# Antibody variants against a DUF4189 domain-containing protein

The target is a DUF4189 domain-containing protein from Alphaproteobacteria.

Target sequence: MTLLVLLASLYVAPNAWAVGAIAIDDQMGDDEPAYGVAVGEDNKRSAKKAALRYCRQNGGSNCRFIVWFETCGAVAVSKDYYGYGYGRTKAKATADALNMCDSNECNIVSAECE

Starting Fv, with heavy chain (HC) and light chain (LC) each numbered sequentially: VH: QVQLQESGPGLVAPSQSLSITCTVSGFSLTSYDVNWVRQPPGKGLEWLGMIRYSGETYYNSALKSRLSISKDNSKSQVFLKMNSLHTDDTARYYCARARRLIIAYWGQGTTLTVSS VL: DIVLTQSPASLSASVGETVTITCRASGNIKNKLAWYQQKQGKSPQLLVYYAHILEDGVPSRFSGSGSGTQYSLKINSLQPEDFGSYYCQHFRGSPFTFGGGTKLEIK

A model of the two together, with the target as the first chain:
């Protein structure tokens, strides 16, 4: 008769709250702004660096950090305007980005959630 | 190193026409808009119009019938013409560079006096 | 056309004080607002755009706020170099009108 006692040590990596960030370059003349939306980063410094990197990869040479976010971030653009937003849902983030952009031509160009 | 410099006649008689040239450097007229703004002595700023990077033009509603804005991209020059001058058109005239409709760089302006 | 009404038309304040200038739009401009500073005998300079975004190189004692039809420019800890005239301008469609201006004198 074998009594099997299973002691399962579940090693769960600390679930640090993933941190997102938005960066934008709005110094590109009349070209569309460059942007970077980062998610899944371990801390605020890493999130900021990733957003700035993505913005540079999208053609920005004067990228600036805009905001950290906990859950969802979004960017909208049109011919002449842009907007950004964040919130607990993609719907909230995109609605806020579209409201700031405020043109019939506004389209979401990035919407990222943790 | 962005620069805009206005050049105009200085003094013009009433009923005549104004022609001012804005010469730009440090940027391409195919990447930025140029706006025209005037300021009568001791008064505020009045937007006159703009020419977009694409060549589209927009004008102050009250002055539209008297204004014409054009440019030569290869010469880096923007032109303001205004017909049927009045003494009320006496002002300092600026050209200014905008990005996505936001004016960020201004010329030093040139003074126009409309007097007989 | 959108009309921008600035107030006050003029004010005097001492160095170190905080001042607020307001700009009211005749219609909703959705934060499409810029603020300019003009020192005596000089060209205007951009301070703030999109109602709250500070242009590069502008001191952090300047800030913009507002939404809809009501906007403000605030100058904390006023400095001698801040005297001059201040203008708002909207960019929510042509014509891109200016406010009437606010003259700030420092005593």
């Amino acid at each position: 008769m074998t009594l099997l006692v299973l002691l399962a040590s579940l090693y769960v990596a600390p679930n640090a709250w993933a941190v997102g960030a938005i960066a934008i370059d709005d110094q590109m003349g009349d070209d569309e702004p460059a942007y970077g939306v980062a998610v899944g980063e371990d801390n605020k410094r890493s999130a900021k660096k990733a957003a700035l990197r993505y913005c540079r990869q999208n053609g920005g040479s004067n990228c600036r950090f805009i905001v950290w976010f906990e859950t969802c971030g979004a960017v909208a653009v049109s011919k002449d305007y842009y907007g950004y937003g964040y919130g607990r849902t993609k719907a909230k983030a995109t609605a806020d980005a579209l409201n700031m952009c405020d043109s019939n031509e506004c389209n979401i160009v990035s919407a990222e959630c943790e | 190193q962005v620069q805009l410099q206005e050049s105009g006649p200085g003094l013009v008689a009433p009923s005549q026409s104004l022609s001012i040239t804005c010469t730009v450097s440090g940027f391409s007229l195919t990447s930025y808009d140029v706006n025209w703004v005037r300021q009568p002595p001791g008064k505020g700023l009045e937007w006159l119009g703009m020419i977009r990077y694409s060549g589209e033009t927009y004008y102050n509603s009250a002055l539209k019938s008297r204004l014409s804005i054009s440019k030569d991209n290869s010469k880096s020059q923007v032109f303001l013409k205004m017909n049927s001058l009045h003494t009320d058109d006496t002002a300092r005239y600026y050209c200014a560079r905008a990005r996505r409709l936001i004016i960020a760089y201004w010329g030093q302006g040139t003074t126009l006096t409309v007097s007989s | 056309d959108i009309v921008l009404t600035q107030s006050p038309a003029s004010l005097s304040a001492s160095v170190g004080e905080t001042v607020t200038i307001t700009c009211r739009a005749s219609g909703n401009i959705k934060n499409k607002l810029a603020w300019y500073q003009q020192k005596q005998g000089k060209s205007p300079q951009l301070l703030v755009y999109y109602a709250h975004i500070l242009e590069d190189g502008v001191p952090s004692r300047f800030s913009g706020s507002g939404s809809g039809t009501q906007y403000s420019l605030k100058i904390n800890s006023l400095q001698p170099e801040d005297f001059g005239s201040y203008y708002c301008q909207h960019f929510r469609g042509s014509p891109f009108t200016f406010g009437g201006g606010t003259k700030l004198e420092i005593k």

All structures and binding outcomes here are computed predictions, not measurements.

## HC p.Glu56Val

Predicted affinity falls with HC p.Glu56Val. The CDR-H2 glutamate forms a salt bridge with target Lys79, whereas valine makes no lasting contact. Losing that charge pair is the likely cost, and the starting design remains the current lead.

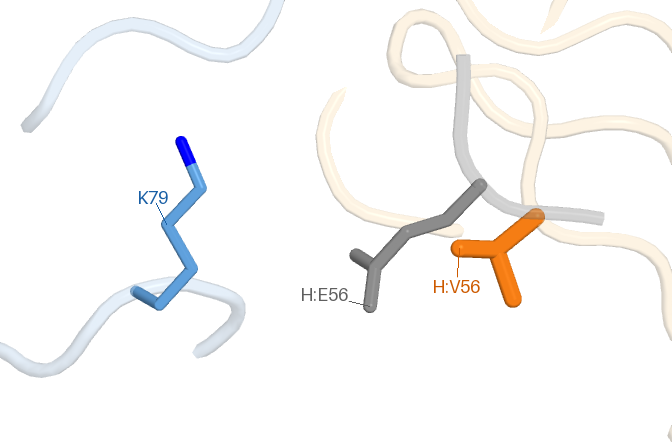
HC p.Glu56Val near target Lys79, with the old side chain gray, the new one orange and target residues blue. Only one of the repeated predictions is pictured each time, with dashes for its possible hydrogen bonds; some don't hold up in repeat predictions, and the text doesn't count them.

## LC p.His52Ser

The calculation strongly disfavors LC p.His52Ser. In CDR-L2, histidine hydrogen-bonds to target Tyr84. Serine may be too short to reach, although the variant cannot be placed reliably enough to tell.

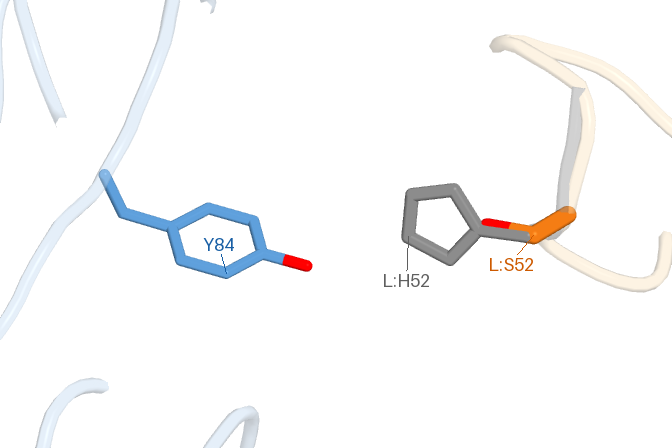
LC p.His52Ser overlaid on the earlier pose, with target Tyr84.

## HC p.Ser31Leu + HC p.Tyr32Ser + LC p.Tyr49Trp

This variant is predicted to bind much worse. In the current lead, HC Ser31 shares a backbone hydrogen bond with target Asp30, HC Tyr32 rests against target Gly29, and framework LC Tyr49 hydrogen-bonds to target Asp26. Without a dependable binding geometry, no single replacement can be blamed.

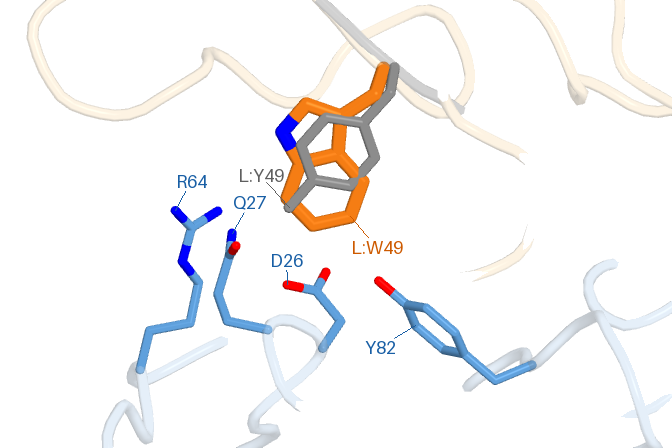
LC p.Tyr49Trp overlaid on the earlier pose, with target Asp26, Gln27, Arg64 and Tyr82.

## HC p.Glu56Gly + HC p.Arg100Glu + LC p.Gly93Ser

Predicted affinity drops sharply, and the modelled complex is uncertain. HC Arg100, in CDR-H3, lies against target Asp30, Pro33 and Asp80 and hydrogen-bonds to the backbone of target Ser78, Lys79 and Tyr81. Glutamate there would plausibly repel the aspartates. However, the variant also removes the HC Glu56 salt bridge and alters LC Gly93, whose backbone bonds to target Tyr81.

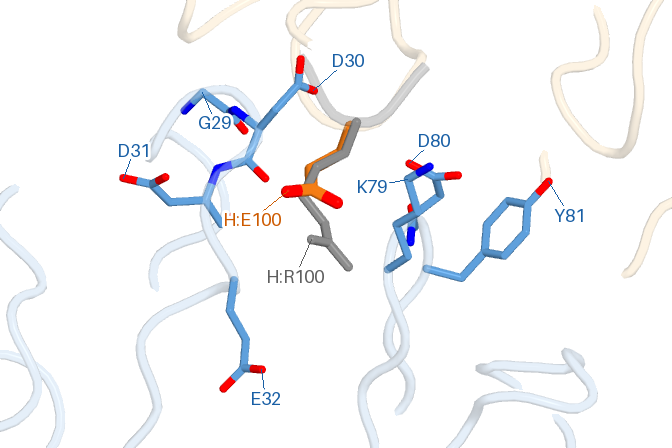
HC p.Arg100Glu overlaid on the earlier pose, with target Gly29 to Glu32 and Lys79 to Tyr81.

## HC p.Arg100His + LC p.Leu54Glu

The calculation disfavors this pair. HC His100 stays against target Asp30, Pro33 and Asp80 but bonds to a different set of backbone groups. LC Glu54 gains a backbone hydrogen bond to target Arg64, which leucine only grazes. HC Tyr53 picks up target Lys79, while HC Asp33 loses its bond to target Asp30. Histidine's weaker positive character may suit this acidic site less well.

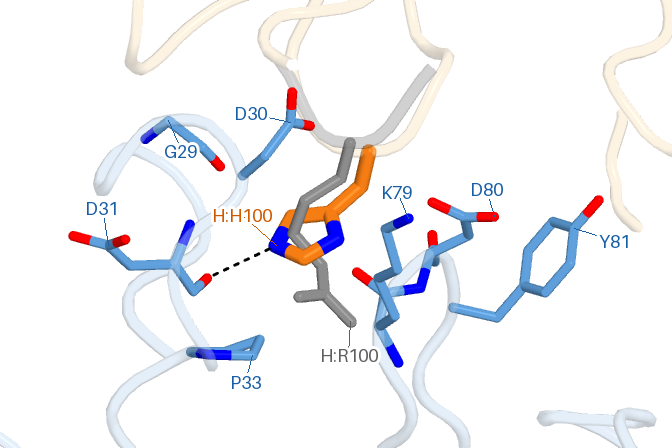
HC p.Arg100His with target Gly29, Asp30, Asp31, Pro33 and Lys79 to Tyr81.

## LC p.Tyr49Pro + LC p.Leu54Phe

Much weaker binding is predicted, with no trustworthy placement of the antibody. Proline cannot reproduce the hydrogen bond from LC Tyr49 to target Asp26 and may distort the framework. Phenylalanine adds bulk near target Arg64, so either replacement could contribute.

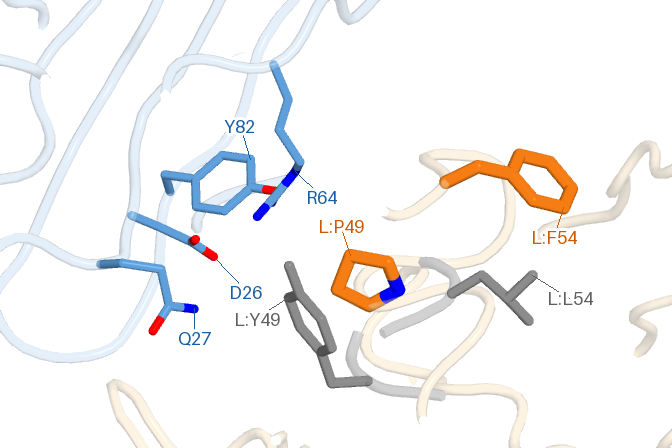
LC p.Tyr49Pro + LC p.Leu54Phe with target Asp26, Gln27, Arg64 and Tyr82.

## LC p.Ile53Leu

Predicted affinity rises with LC p.Ile53Leu. This CDR-L2 isoleucine only brushes target Arg64 and Tyr82, while leucine settles against Arg64. Branching farther from the backbone apparently fits better, even though LC Asp56 loses its salt bridge to that arginine. This variant becomes the current lead.

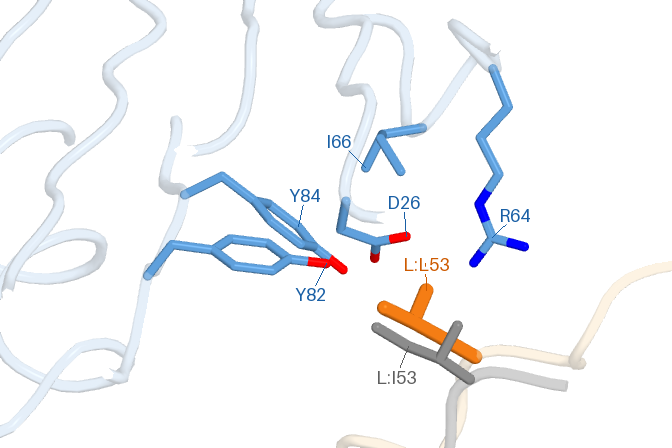
LC p.Ile53Leu with target Asp26, Arg64, Ile66, Tyr82 and Tyr84.

## HC p.Ala104Arg

HC p.Ala104Arg is strongly disfavored by the calculation. The CDR-H3 alanine has no stable contact, whereas arginine pairs with target Asp26 and leans on target Gln27. Meanwhile, HC Ser31 and HC Arg52 lose their bonds to target Asp30. The new salt bridge seems to come at the expense of the grip farther along that loop.

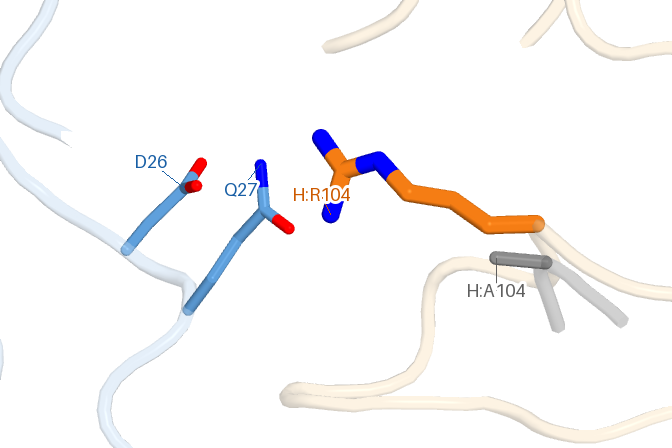
HC p.Ala104Arg with target Asp26 and Gln27.

## HC p.Arg100Ile + LC p.Phe91Val

This pair is predicted to bind far worse, and its docking is unresolved. Isoleucine lacks the hydrogen-bond donors of the HC Arg100 side chain. In CDR-L3, valine offers less surface than the LC Phe91 ring that meets target Tyr81. Both losses could matter.

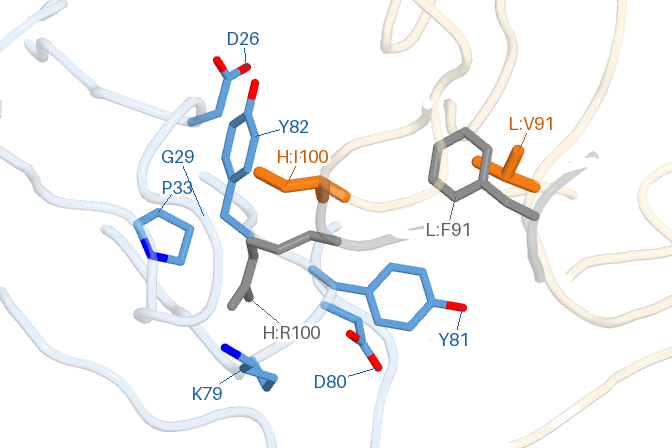
HC p.Arg100Ile + LC p.Phe91Val with target Asp26, Gly29, Pro33 and Lys79 to Tyr82.

## HC p.Ser31Tyr + HC p.Tyr53Arg + HC p.Leu101Lys

Predicted affinity falls for this combination. HC Tyr31 keeps the backbone bond to target Asp30. HC Arg53 and HC Lys101 retain their predecessors' packing and add salt bridges to target Asp31 and Asp80, respectively. The contacts do not explain the decline, but extra charge pairs are evidently no guarantee.

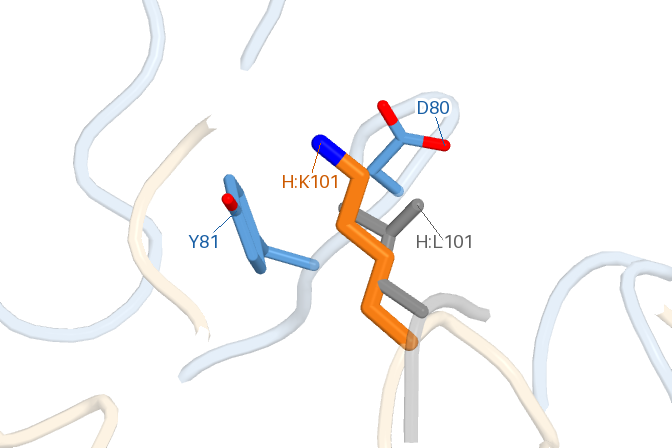
HC p.Leu101Lys with target Asp80 and Tyr81.

## HC p.Asp33Phe + HC p.Arg99Leu + HC p.Arg100Trp

The calculation heavily disfavors this variant and finds no convincing binding mode. The original residues all hydrogen-bond to the target's acidic loop, HC Arg99 at Asp26 and the other two at Asp30. Hydrophobic side chains are probably a poor match for so polar a surface.

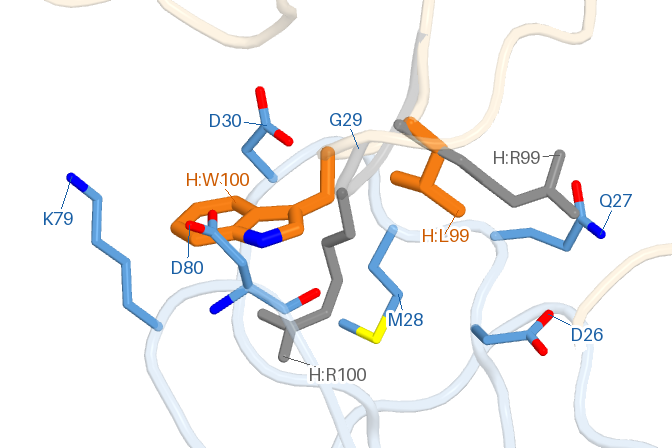
HC p.Arg100Trp + HC p.Arg99Leu overlaid on the earlier pose, with target Asp26 to Asp30, Lys79 and Asp80.

## HC p.Ala98Gly + LC p.Asn31Phe

This pair is predicted to bind better. Neither original residue holds a steady contact, nor does HC Gly98, but LC Phe31 in CDR-L1 now lies against target Met100. An aromatic ring suits methionine, though glycine could also help by relaxing CDR-H3. Both replacements are carried into the current lead.

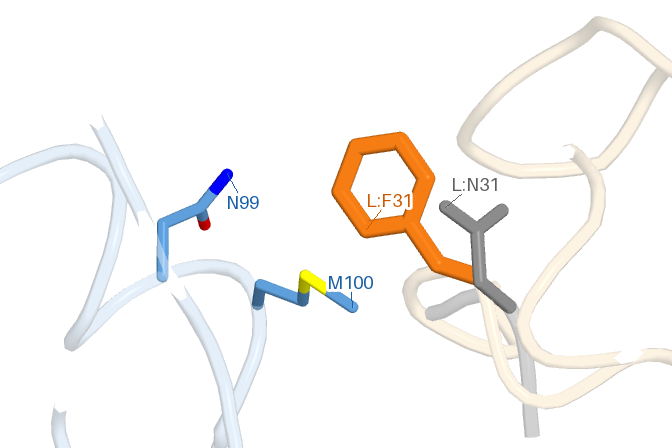
LC p.Asn31Phe with target Asn99 and Met100.

## HC p.Leu101Phe + LC p.Phe31Met + LC p.Gly93Pro

Predicted affinity falls steeply. HC Phe101 meets target Asp80 and Tyr81 as leucine does, but LC Met31 gives up the contact with target Met100. LC Pro93, which has no backbone NH, loses the hydrogen bond to target Tyr81. The light-chain losses are the likelier causes, although neither is isolated.

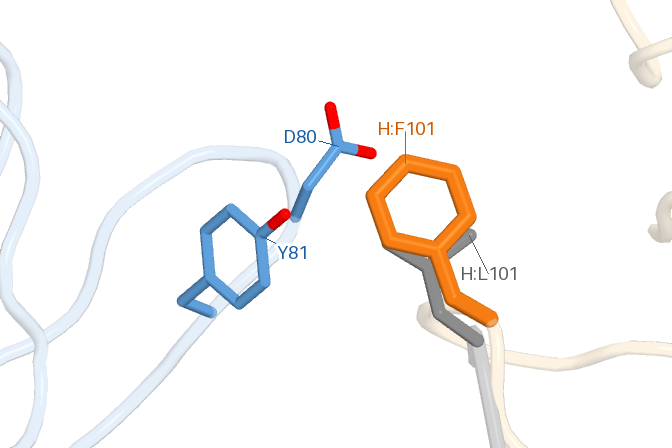
HC p.Leu101Phe with target Asp80 and Tyr81.

## HC p.Tyr58Ser + LC p.Glu55Gln + LC p.Ser94Thr

The prediction is for much worse binding. LC Glu55 forms a salt bridge with target Arg64, which neutral glutamine hardly reaches. The other two positions make no persistent contact before or after. The lost charge pair is the visible suspect, and a salt bridge gained between LC Lys30 and target Asp102 does not compensate.

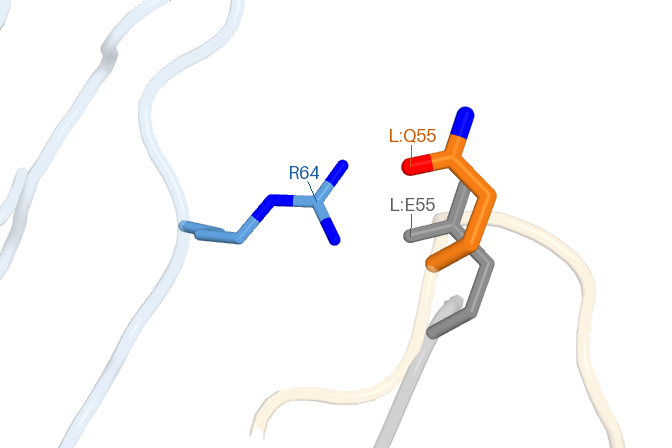
LC p.Glu55Gln with target Arg64.

## HC p.Arg99Asn

The calculation disfavors HC p.Arg99Asn. In the current lead, this arginine forms a salt bridge with target Asp26, despite sitting near the like-charged target Arg64. Asparagine still touches target Gln27 and bonds to the Asp26 backbone, but probably costs affinity by leaving that carboxylate without its partner.

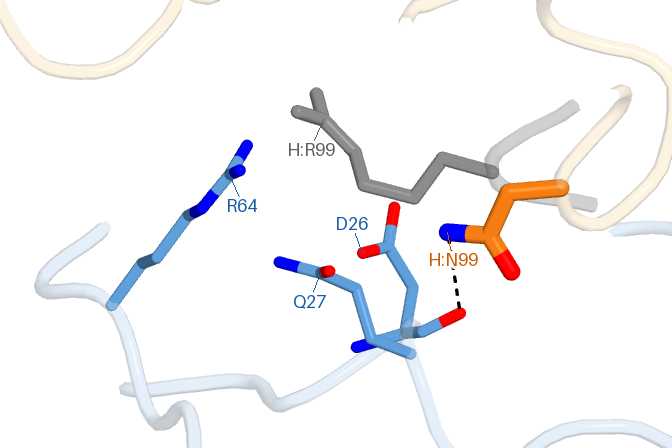
HC p.Arg99Asn with target Asp26, Gln27 and Arg64.

## HC p.Arg100His + HC p.Leu101Lys + LC p.Tyr49Glu

A large drop in affinity is predicted. HC Arg100 here bonds to the backbone of target Gly29, Asp31 and Lys79, whereas histidine merely touches target Asp26. HC Lys101 keeps target Asp80 but loses Tyr81. LC Glu49 turns tyrosine's glancing contacts into bonds with target Arg64 and Tyr82, yet sits beside the like-charged Asp26. Weakened CDR-H3 anchoring plausibly outweighs those gains.

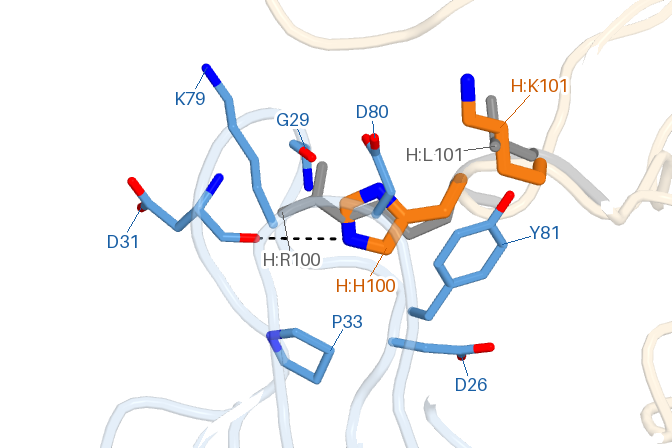
HC p.Arg100His + HC p.Leu101Lys with target Asp26, Gly29, Asp31, Pro33 and Lys79 to Tyr81.

## HC p.Ala104Arg

On the current lead, HC p.Ala104Arg is predicted to bind far worse. Arginine again reaches target Asp26 and Gln27, which alanine does not. HC Arg99 gains a bond to the target Met28 backbone, and HC Tyr53 loses target Asp30. The two arginines may be competing for the same stretch of loop.

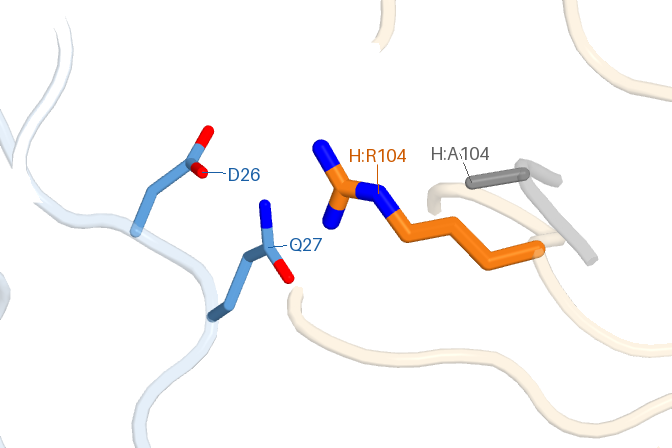
HC p.Ala104Arg with target Asp26 and Gln27.

## HC p.Tyr53Ser + HC p.Arg99Asn + HC p.Ala104Arg

The calculation favors this combination, making it the current lead. HC Arg104 takes over the salt bridge to target Asp26, while HC Asn99 bonds to the backbone of target Met28 and Gly29. HC Ser53 hydrogen-bonds to target Asp30, where tyrosine only makes packing contact.

Both CDR-H3 replacements are disfavored alone, which suggests that this region prefers one arginine to two or none. Serine is never tested separately, so its share is unknown.

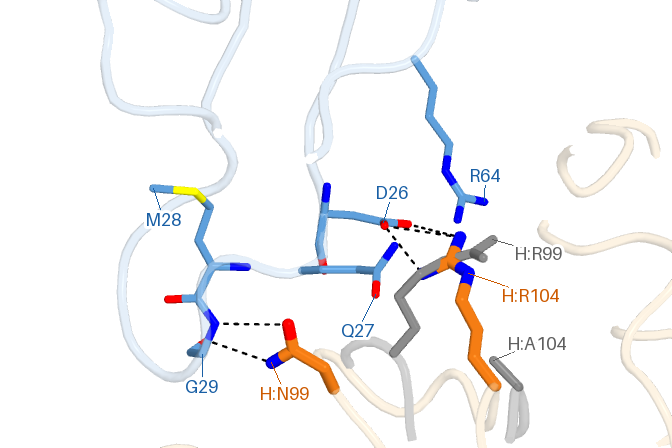
HC p.Arg99Asn + HC p.Ala104Arg with target Asp26 to Gly29 and Arg64.

## The resulting design

The best design overall carries HC p.Tyr53Ser + HC p.Ala98Gly + HC p.Arg99Asn + HC p.Ala104Arg + LC p.Asn31Phe + LC p.Ile53Leu. It has a confidently modelled interface and is predicted to bind far better than the starting Fv.

Final sequence: VH: QVQLQESGPGLVAPSQSLSITCTVSGFSLTSYDVNWVRQPPGKGLEWLGMIRSSGETYYNSALKSRLSISKDNSKSQVFLKMNSLHTDDTARYYCARGNRLIIRYWGQGTTLTVSS VL: DIVLTQSPASLSASVGETVTITCRASGNIKFKLAWYQQKQGKSPQLLVYYAHLLEDGVPSRFSGSGSGTQYSLKINSLQPEDFGSYYCQHFRGSPFTFGGGTKLEIK

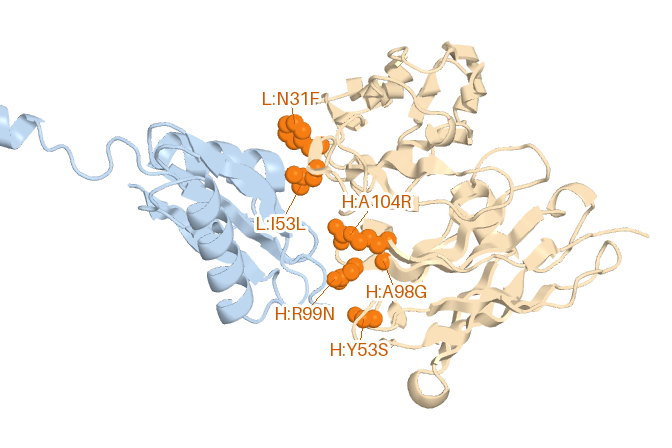
The final complex, with the target pale blue, the antibody pale orange and replaced side chains as orange spheres.

## What this target wants from a binder

Along the target's acidic loop, the predictions favor one arginine facing Asp26 and small polar partners nearby, supplied by HC Arg104, Asn99 and Ser53. They favor keeping HC Arg100, which bonds to the target backbone around Lys79. Every variant replacing it fares worse, though each carries other changes.

Nonpolar contacts are favored elsewhere: HC Leu101 and LC Phe91 against target Tyr81, LC Phe31 against target Met100, and LC Leu53, which ends up against target Ile66 and Tyr84. The calculation also prefers LC His52 for bonding to target Tyr84, and acidic residues at HC 56 and LC 55, near target Lys79 and Arg64.

The predictions argue against arginines at both HC 99 and HC 104, hydrophobic replacements for the CDR-H3 arginines, proline at LC 49 or LC 93, and new salt bridges that disturb existing contacts.